# Variants of a minibinder against a STAS/SEC14 domain-containing protein

The target is a STAS/SEC14 domain-containing protein from Bacteroidota.

Target sequence: MNYTITIEHELRIIRYTHSGLIKEADIGEVWKHLLAMKEFTQLNYNLFSDYRNGQLQIPVSFLQELIDFMRTIESIVKGKKQALVLDDPRNVAVSMLFEDKVNKEIGFNVKIFTTEASALRWLAI

Starting binder sequence: SEEEETKRKLRAVELVQGIVTEFIEDNLKKLEKAKGDGELEEEIIKSIKLLEKLIKKAPSLFFQ

Predicted structure:
Amino acid sequence: MNYTITIEHELRIIRYTHSGLIKEADIGEVWKHLLAMKEFTQLNYNLFSDYRNGQLQIPVSFLQELIDFMRTIESIVKGKKQALVLDDPRNVAVSMLFEDKVNKEIGFNVKIFTTEASALRWLAI
Amino acid sequence: SEEEETKRKLRAVELVQGIVTEFIEDNLKKLEKAKGDGELEEEIIKSIKLLEKLIKKAPSLFFQ
């Protein structure tokens, strides 16, 4: 398992970093972890999700399953922010589809960045 | 150098746009197969329109 989750209390963010091959089950495991954290579910911390050293190996067809899952936790995620930090063009292309759908259908504010600095600036707004 | 960084960003934009174009091509094939199913046709057309918007958005991700 090649992910870490740490909490930056001063910034009120949860820093998630995932390296290596990332499949559907890995995404599910990460969300189970996040949903067990009061910082995410109760204290309104936002997400900094760093995939720069990861390879998303998820089919585009999985995106609808992920959106359906986000609907089941809409009360937790609505109004929160997730910064996705990506630099691989395929990871970017797939994530753009997720960003658009989840913003429109659920109100979870997901945005793609190619640098950590721009992501942190956006999360501080 | 600043020129080399700009070239890398432009190449990354081209790669993203190429991948999204492949998604559009896949959806056009699905649209041909959905001929006669109006609800399915409408859903596929919405997907193509979204993908076209994403092609236009790609530069802003690398030149933030």

All structures and binding outcomes described here are computed predictions, and none comes from an experiment.

## A12M

A12, in the binder's first helix, only grazes target P89. With methionine here, predicted binding is improved over the starting design, and this mutant becomes the baseline. M12 lies against target D88 and P89, so its extra length probably covers surface that alanine cannot reach. The gain comes despite binder Q64 losing contact with target I112 and F113.

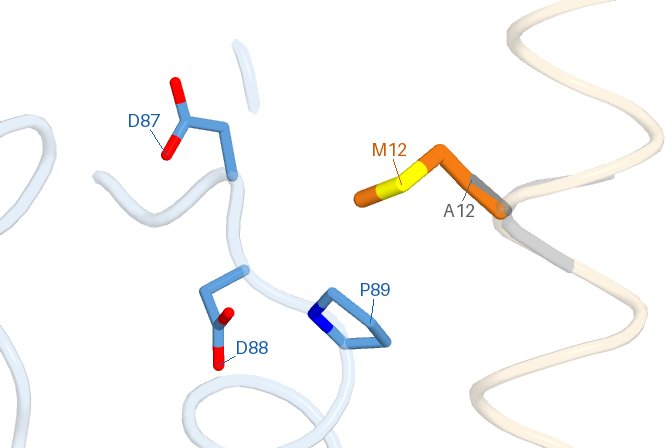
A12M beside target D87, D88 and P89, with the old side chain in gray, the new one in orange and target residues in blue. Only one of the repeated predictions is pictured each time, with dashes for its possible hydrogen bonds; the text goes by what most predictions agree on, which may be fewer bonds.

## V16E and L54F

Binder V16 rests on target P89, V92 and A93, while L54, in the second helix, meets target M96 and L97. When both are replaced, computed binding goes down sharply, and the baseline stands. The mutant has no reliable bound arrangement. A charge on a nonpolar patch or an oversized ring could each be responsible, but their effects cannot be separated.

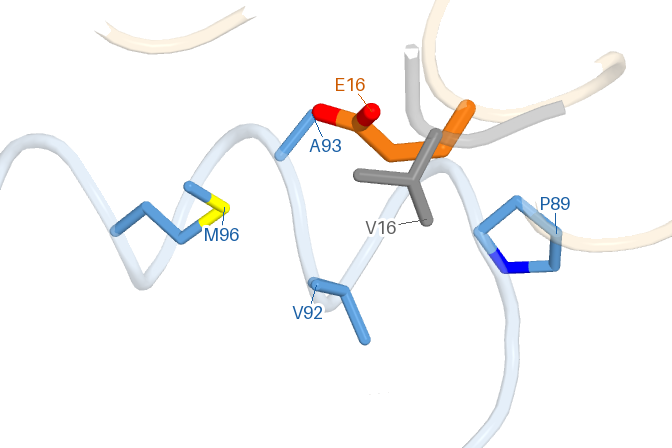
V16E with target P89, V92, A93 and M96.

## S47E

S47, in the binder's second helix, has no lasting contact with the target. Glutamate improves predicted binding, and the change joins A12M in the baseline. E47 forms a salt bridge with target K101, the likely source of the gain, since serine has neither the charge nor the reach for it. Binder V20 also comes into contact with target A93.

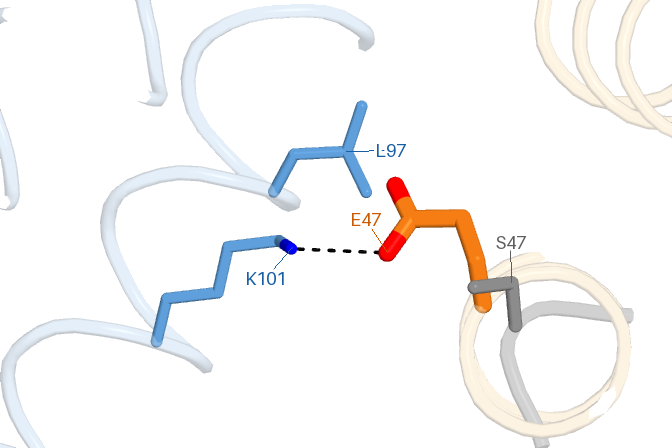
S47E with target L97 and K101.

## V20L

This change enlarges V20, the first-helix residue now touching target A93. Computed binding goes up, and leucine is carried forward. L20 keeps the same partner, while binder M12 gains contact with target D87 and binder F23 with target V94. The larger side chain may seat the helix more snugly.

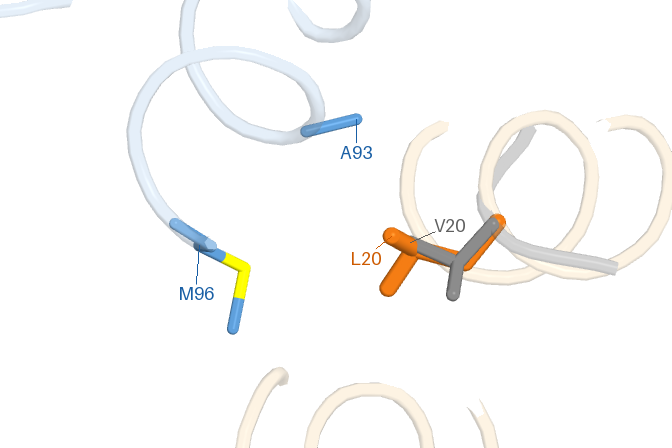
V20L with target A93 and M96.

## E47R

Arginine reverses the charge of binder E47, the salt-bridge partner of target K101. Predicted binding is greatly reduced, so glutamate stays. R47 finds no stable partner on the target. The loss probably reflects the broken bridge, perhaps compounded by repulsion between two positive side chains.

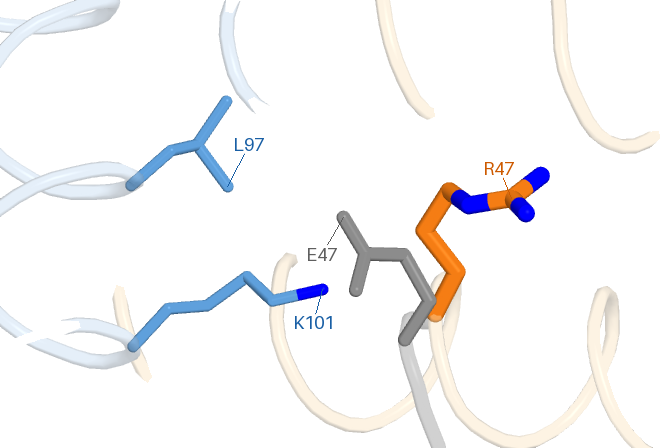
E47R with target L97 and K101.

## L50K and A58F

In the binder's second helix, L50 lies against target L97 and D100, and A58 brushes target M96. The double change causes a large drop in computed binding and is not kept. F58 reaches target V92 and M96, but K50 sits near the like-charged target K101, and the salt bridges from binder E47 to target K101 and binder K53 to target D100 disappear. Repulsion is a plausible cause, although neither change is tested alone.

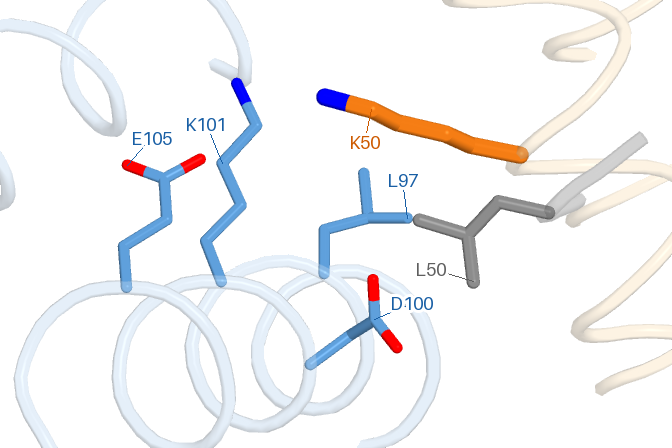
L50K with target L97, D100, K101 and E105.

## K57N

Binder K57, in the second helix, leans on target M96 and forms a salt bridge with target E99. Predicted binding is essentially unchanged with asparagine, and the baseline keeps lysine. N57 holds neither contact, which suggests that this salt bridge contributes little.

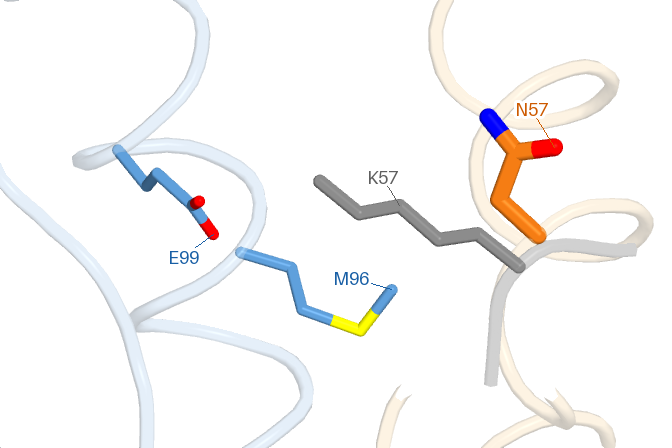
K57N with target M96 and E99.

## L51P

L51 contacts target L97 from within the binder's second helix. Computed binding goes down with proline, and the mutant is set aside. P51 makes only a marginal contact with target L97. Proline also lacks the backbone amide hydrogen that a helix uses, so both poorer packing and helix strain may contribute.

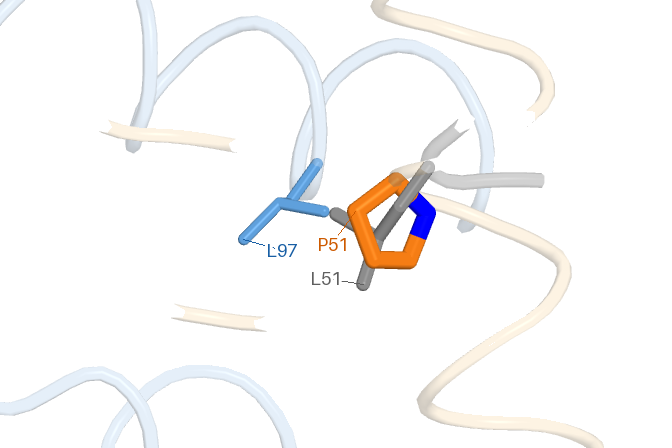
L51P with target L97.

## L15W and V16M

These neighbors in the binder's first helix both touch target P89, and V16 also meets target V92 and A93. Enlarging the pair reduces predicted binding severely, and neither change is retained. The mutant cannot be placed on the target with confidence. Crowding around target P89 is a reasonable inference, but it cannot be assigned to either residue.

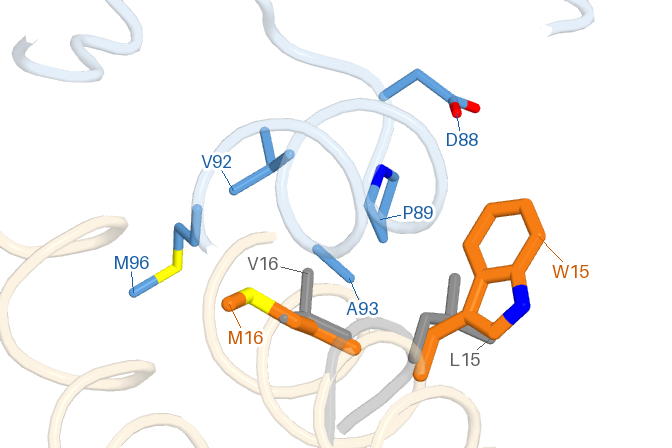
L15W and V16M with target D88, P89, V92, A93 and M96.

## L15A

Here binder L15, which rests on target P89, is shortened to alanine. Computed binding stays about level, and leucine remains in the baseline. A15 still touches target P89, so a small side chain appears sufficient.

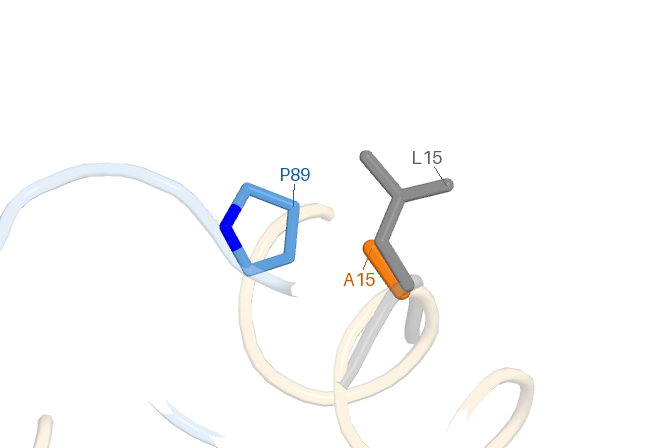
L15A with target P89.

## K53H

Binder K53, in the second helix, forms a salt bridge with target D100 but also lies near the positive target K104. Histidine makes no appreciable difference to predicted binding and is not adopted. H53 has no persistent target contact. Removing an attraction and a repulsion together may leave little net effect.

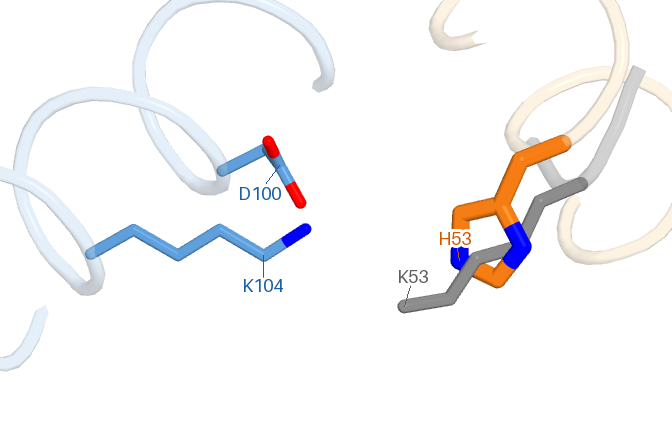
K53H with target D100 and K104.

## T6I

T6 lies early in the binder's first helix and does not steadily engage the target. Predicted binding is about the same with isoleucine, so the baseline stands. I6 likewise has no regular partner, consistent with a position outside the interface.

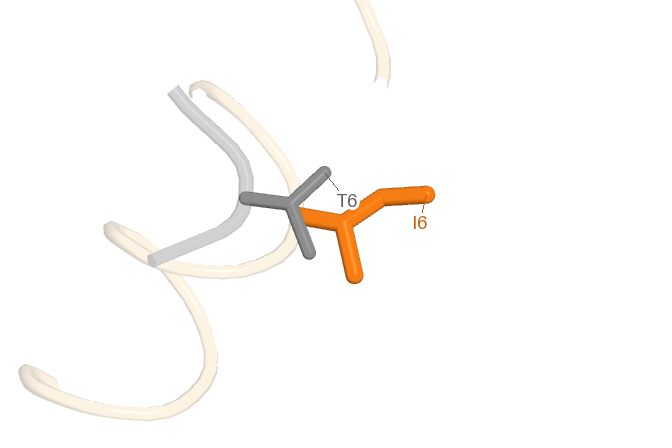
T6I, with no target residue near enough to be drawn.

## M12R and E47K

Binder M12 touches target D87, D88 and P89, while binder E47 pairs with target K101. With both positions made positive, computed binding is roughly unchanged, and the mutant is not carried forward. K47 loses the salt bridge, but R12 keeps contact with target P89, and both it and binder R8 form bridges to target D87. Given the cost of E47R, these new pairs may offset a loss at position 47, though lysine could also be better tolerated there than arginine.

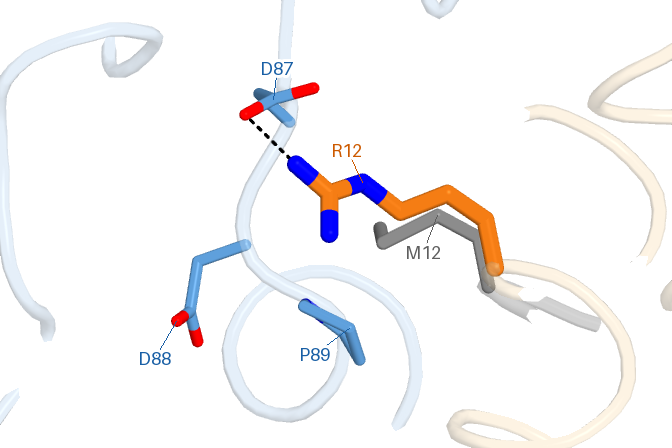
M12R with target D87, D88 and P89.

## L61V and F62Y

At the end of the binder's second helix, L61 touches target M96 and I112 and makes a backbone hydrogen bond to target T114. Binder F62 rests on target V92 and T114. Together the changes improve predicted binding, and both enter the baseline.

V61 now meets target V92 and M96, while Y62 keeps the ring's contacts and adds a hydrogen bond to the backbone of target D87. Binder R8 pairs with target D87, and binder Q64 regains target I112 and F113, although binder M12 and F23 lose some packing. The tyrosine hydroxyl and a resettled chain end may both help, but neither change can be credited alone.

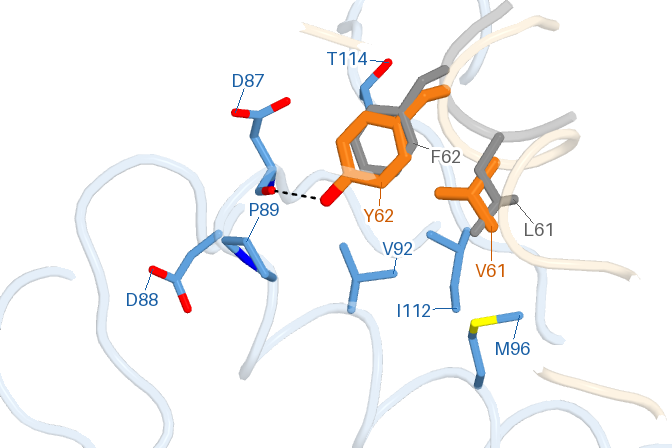
L61V and F62Y with target D87, V92, M96, I112, T114 and nearby residues.

## Y62R

Arginine replaces binder Y62, which contacts target V92, T114 and the D87 backbone. Computed binding falls steeply, and tyrosine is retained. R62 makes no consistent contact, and the binder also loses the R8 salt bridge and the Q64 hydrogen bond to target I112. An aromatic ring here probably both covers target V92 and helps position other binder residues.

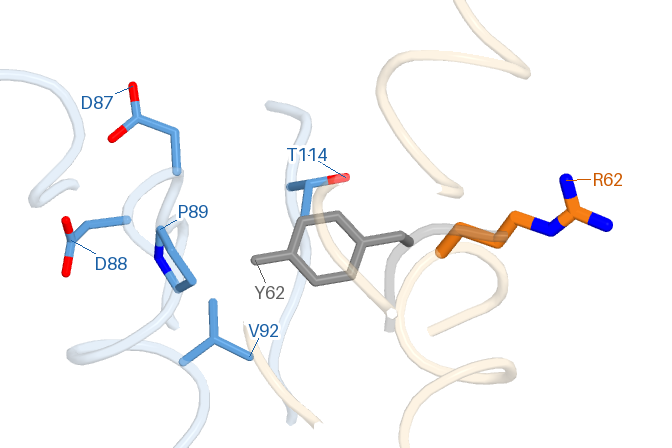
Y62R with target D87, D88, P89, V92 and T114.

## K53L

Binder K53, paired with target D100 and close to target K104, is changed to a nonpolar residue. Predicted binding holds about steady, and the baseline keeps lysine. L53 makes no sustained contact. As with histidine, the lost attraction and relieved repulsion may cancel.

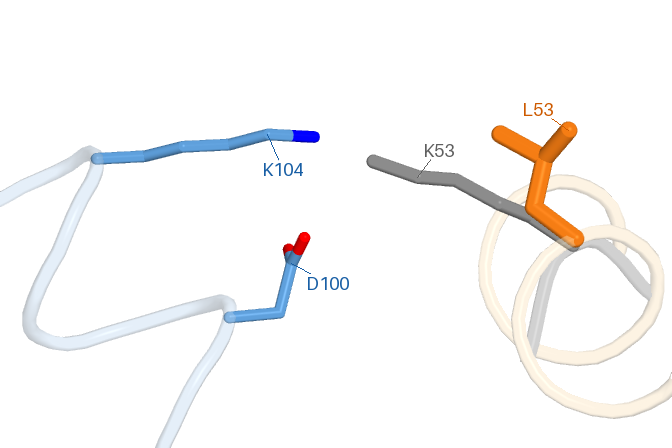
K53L with target D100 and K104.

## A12M, V20L, S47E, L61V and F62Y combined

The best design of the series carries these five changes. Its predicted binding is greatly improved over the start, and its interface is modelled with confidence.

Final binder sequence: SEEEETKRKLRMVELVQGILTEFIEDNLKKLEKAKGDGELEEEIIKEIKLLEKLIKKAPSVYFQ

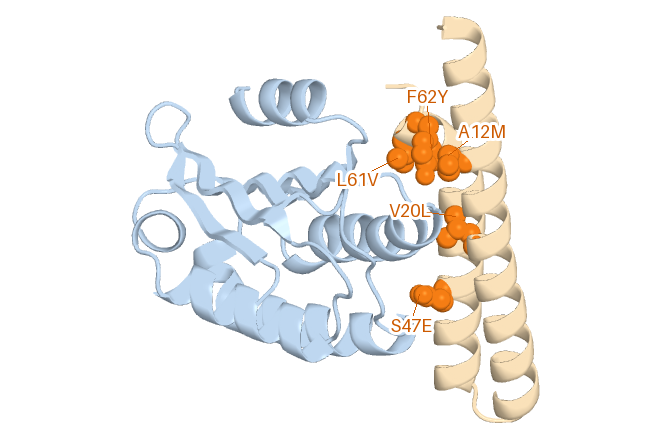
The final complex, with the target in pale blue, the binder in pale orange and side chains that differ from the start as orange spheres.

## What the predictions favor

The predictions favor a binder that covers the target's nonpolar helical surface at P89, V92, A93, M96 and L97. Binder V16, I19, L20 and F23 supply this cover from the first helix, and L50, L51, L54 and V61 from the second, although I19 and F23 are never varied. Leucine is preferred to valine at binder position 20, and methionine to alanine at 12.

Around this core, the favored binder has an acidic residue at 47 facing target K101 and an aromatic ring at 62 against target V92 and T114, best as tyrosine alongside V61. Binder positions 6, 15, 53 and 57 tolerate the single changes tried, so not every modelled salt bridge matters equally.

The predictions argue against arginine at binder position 47 or 62 and proline at 51. On the less direct evidence of double mutants, they also disfavor a positive charge at 50, and added charge or bulk in the closely packed region formed by binder positions 15, 16 and 54.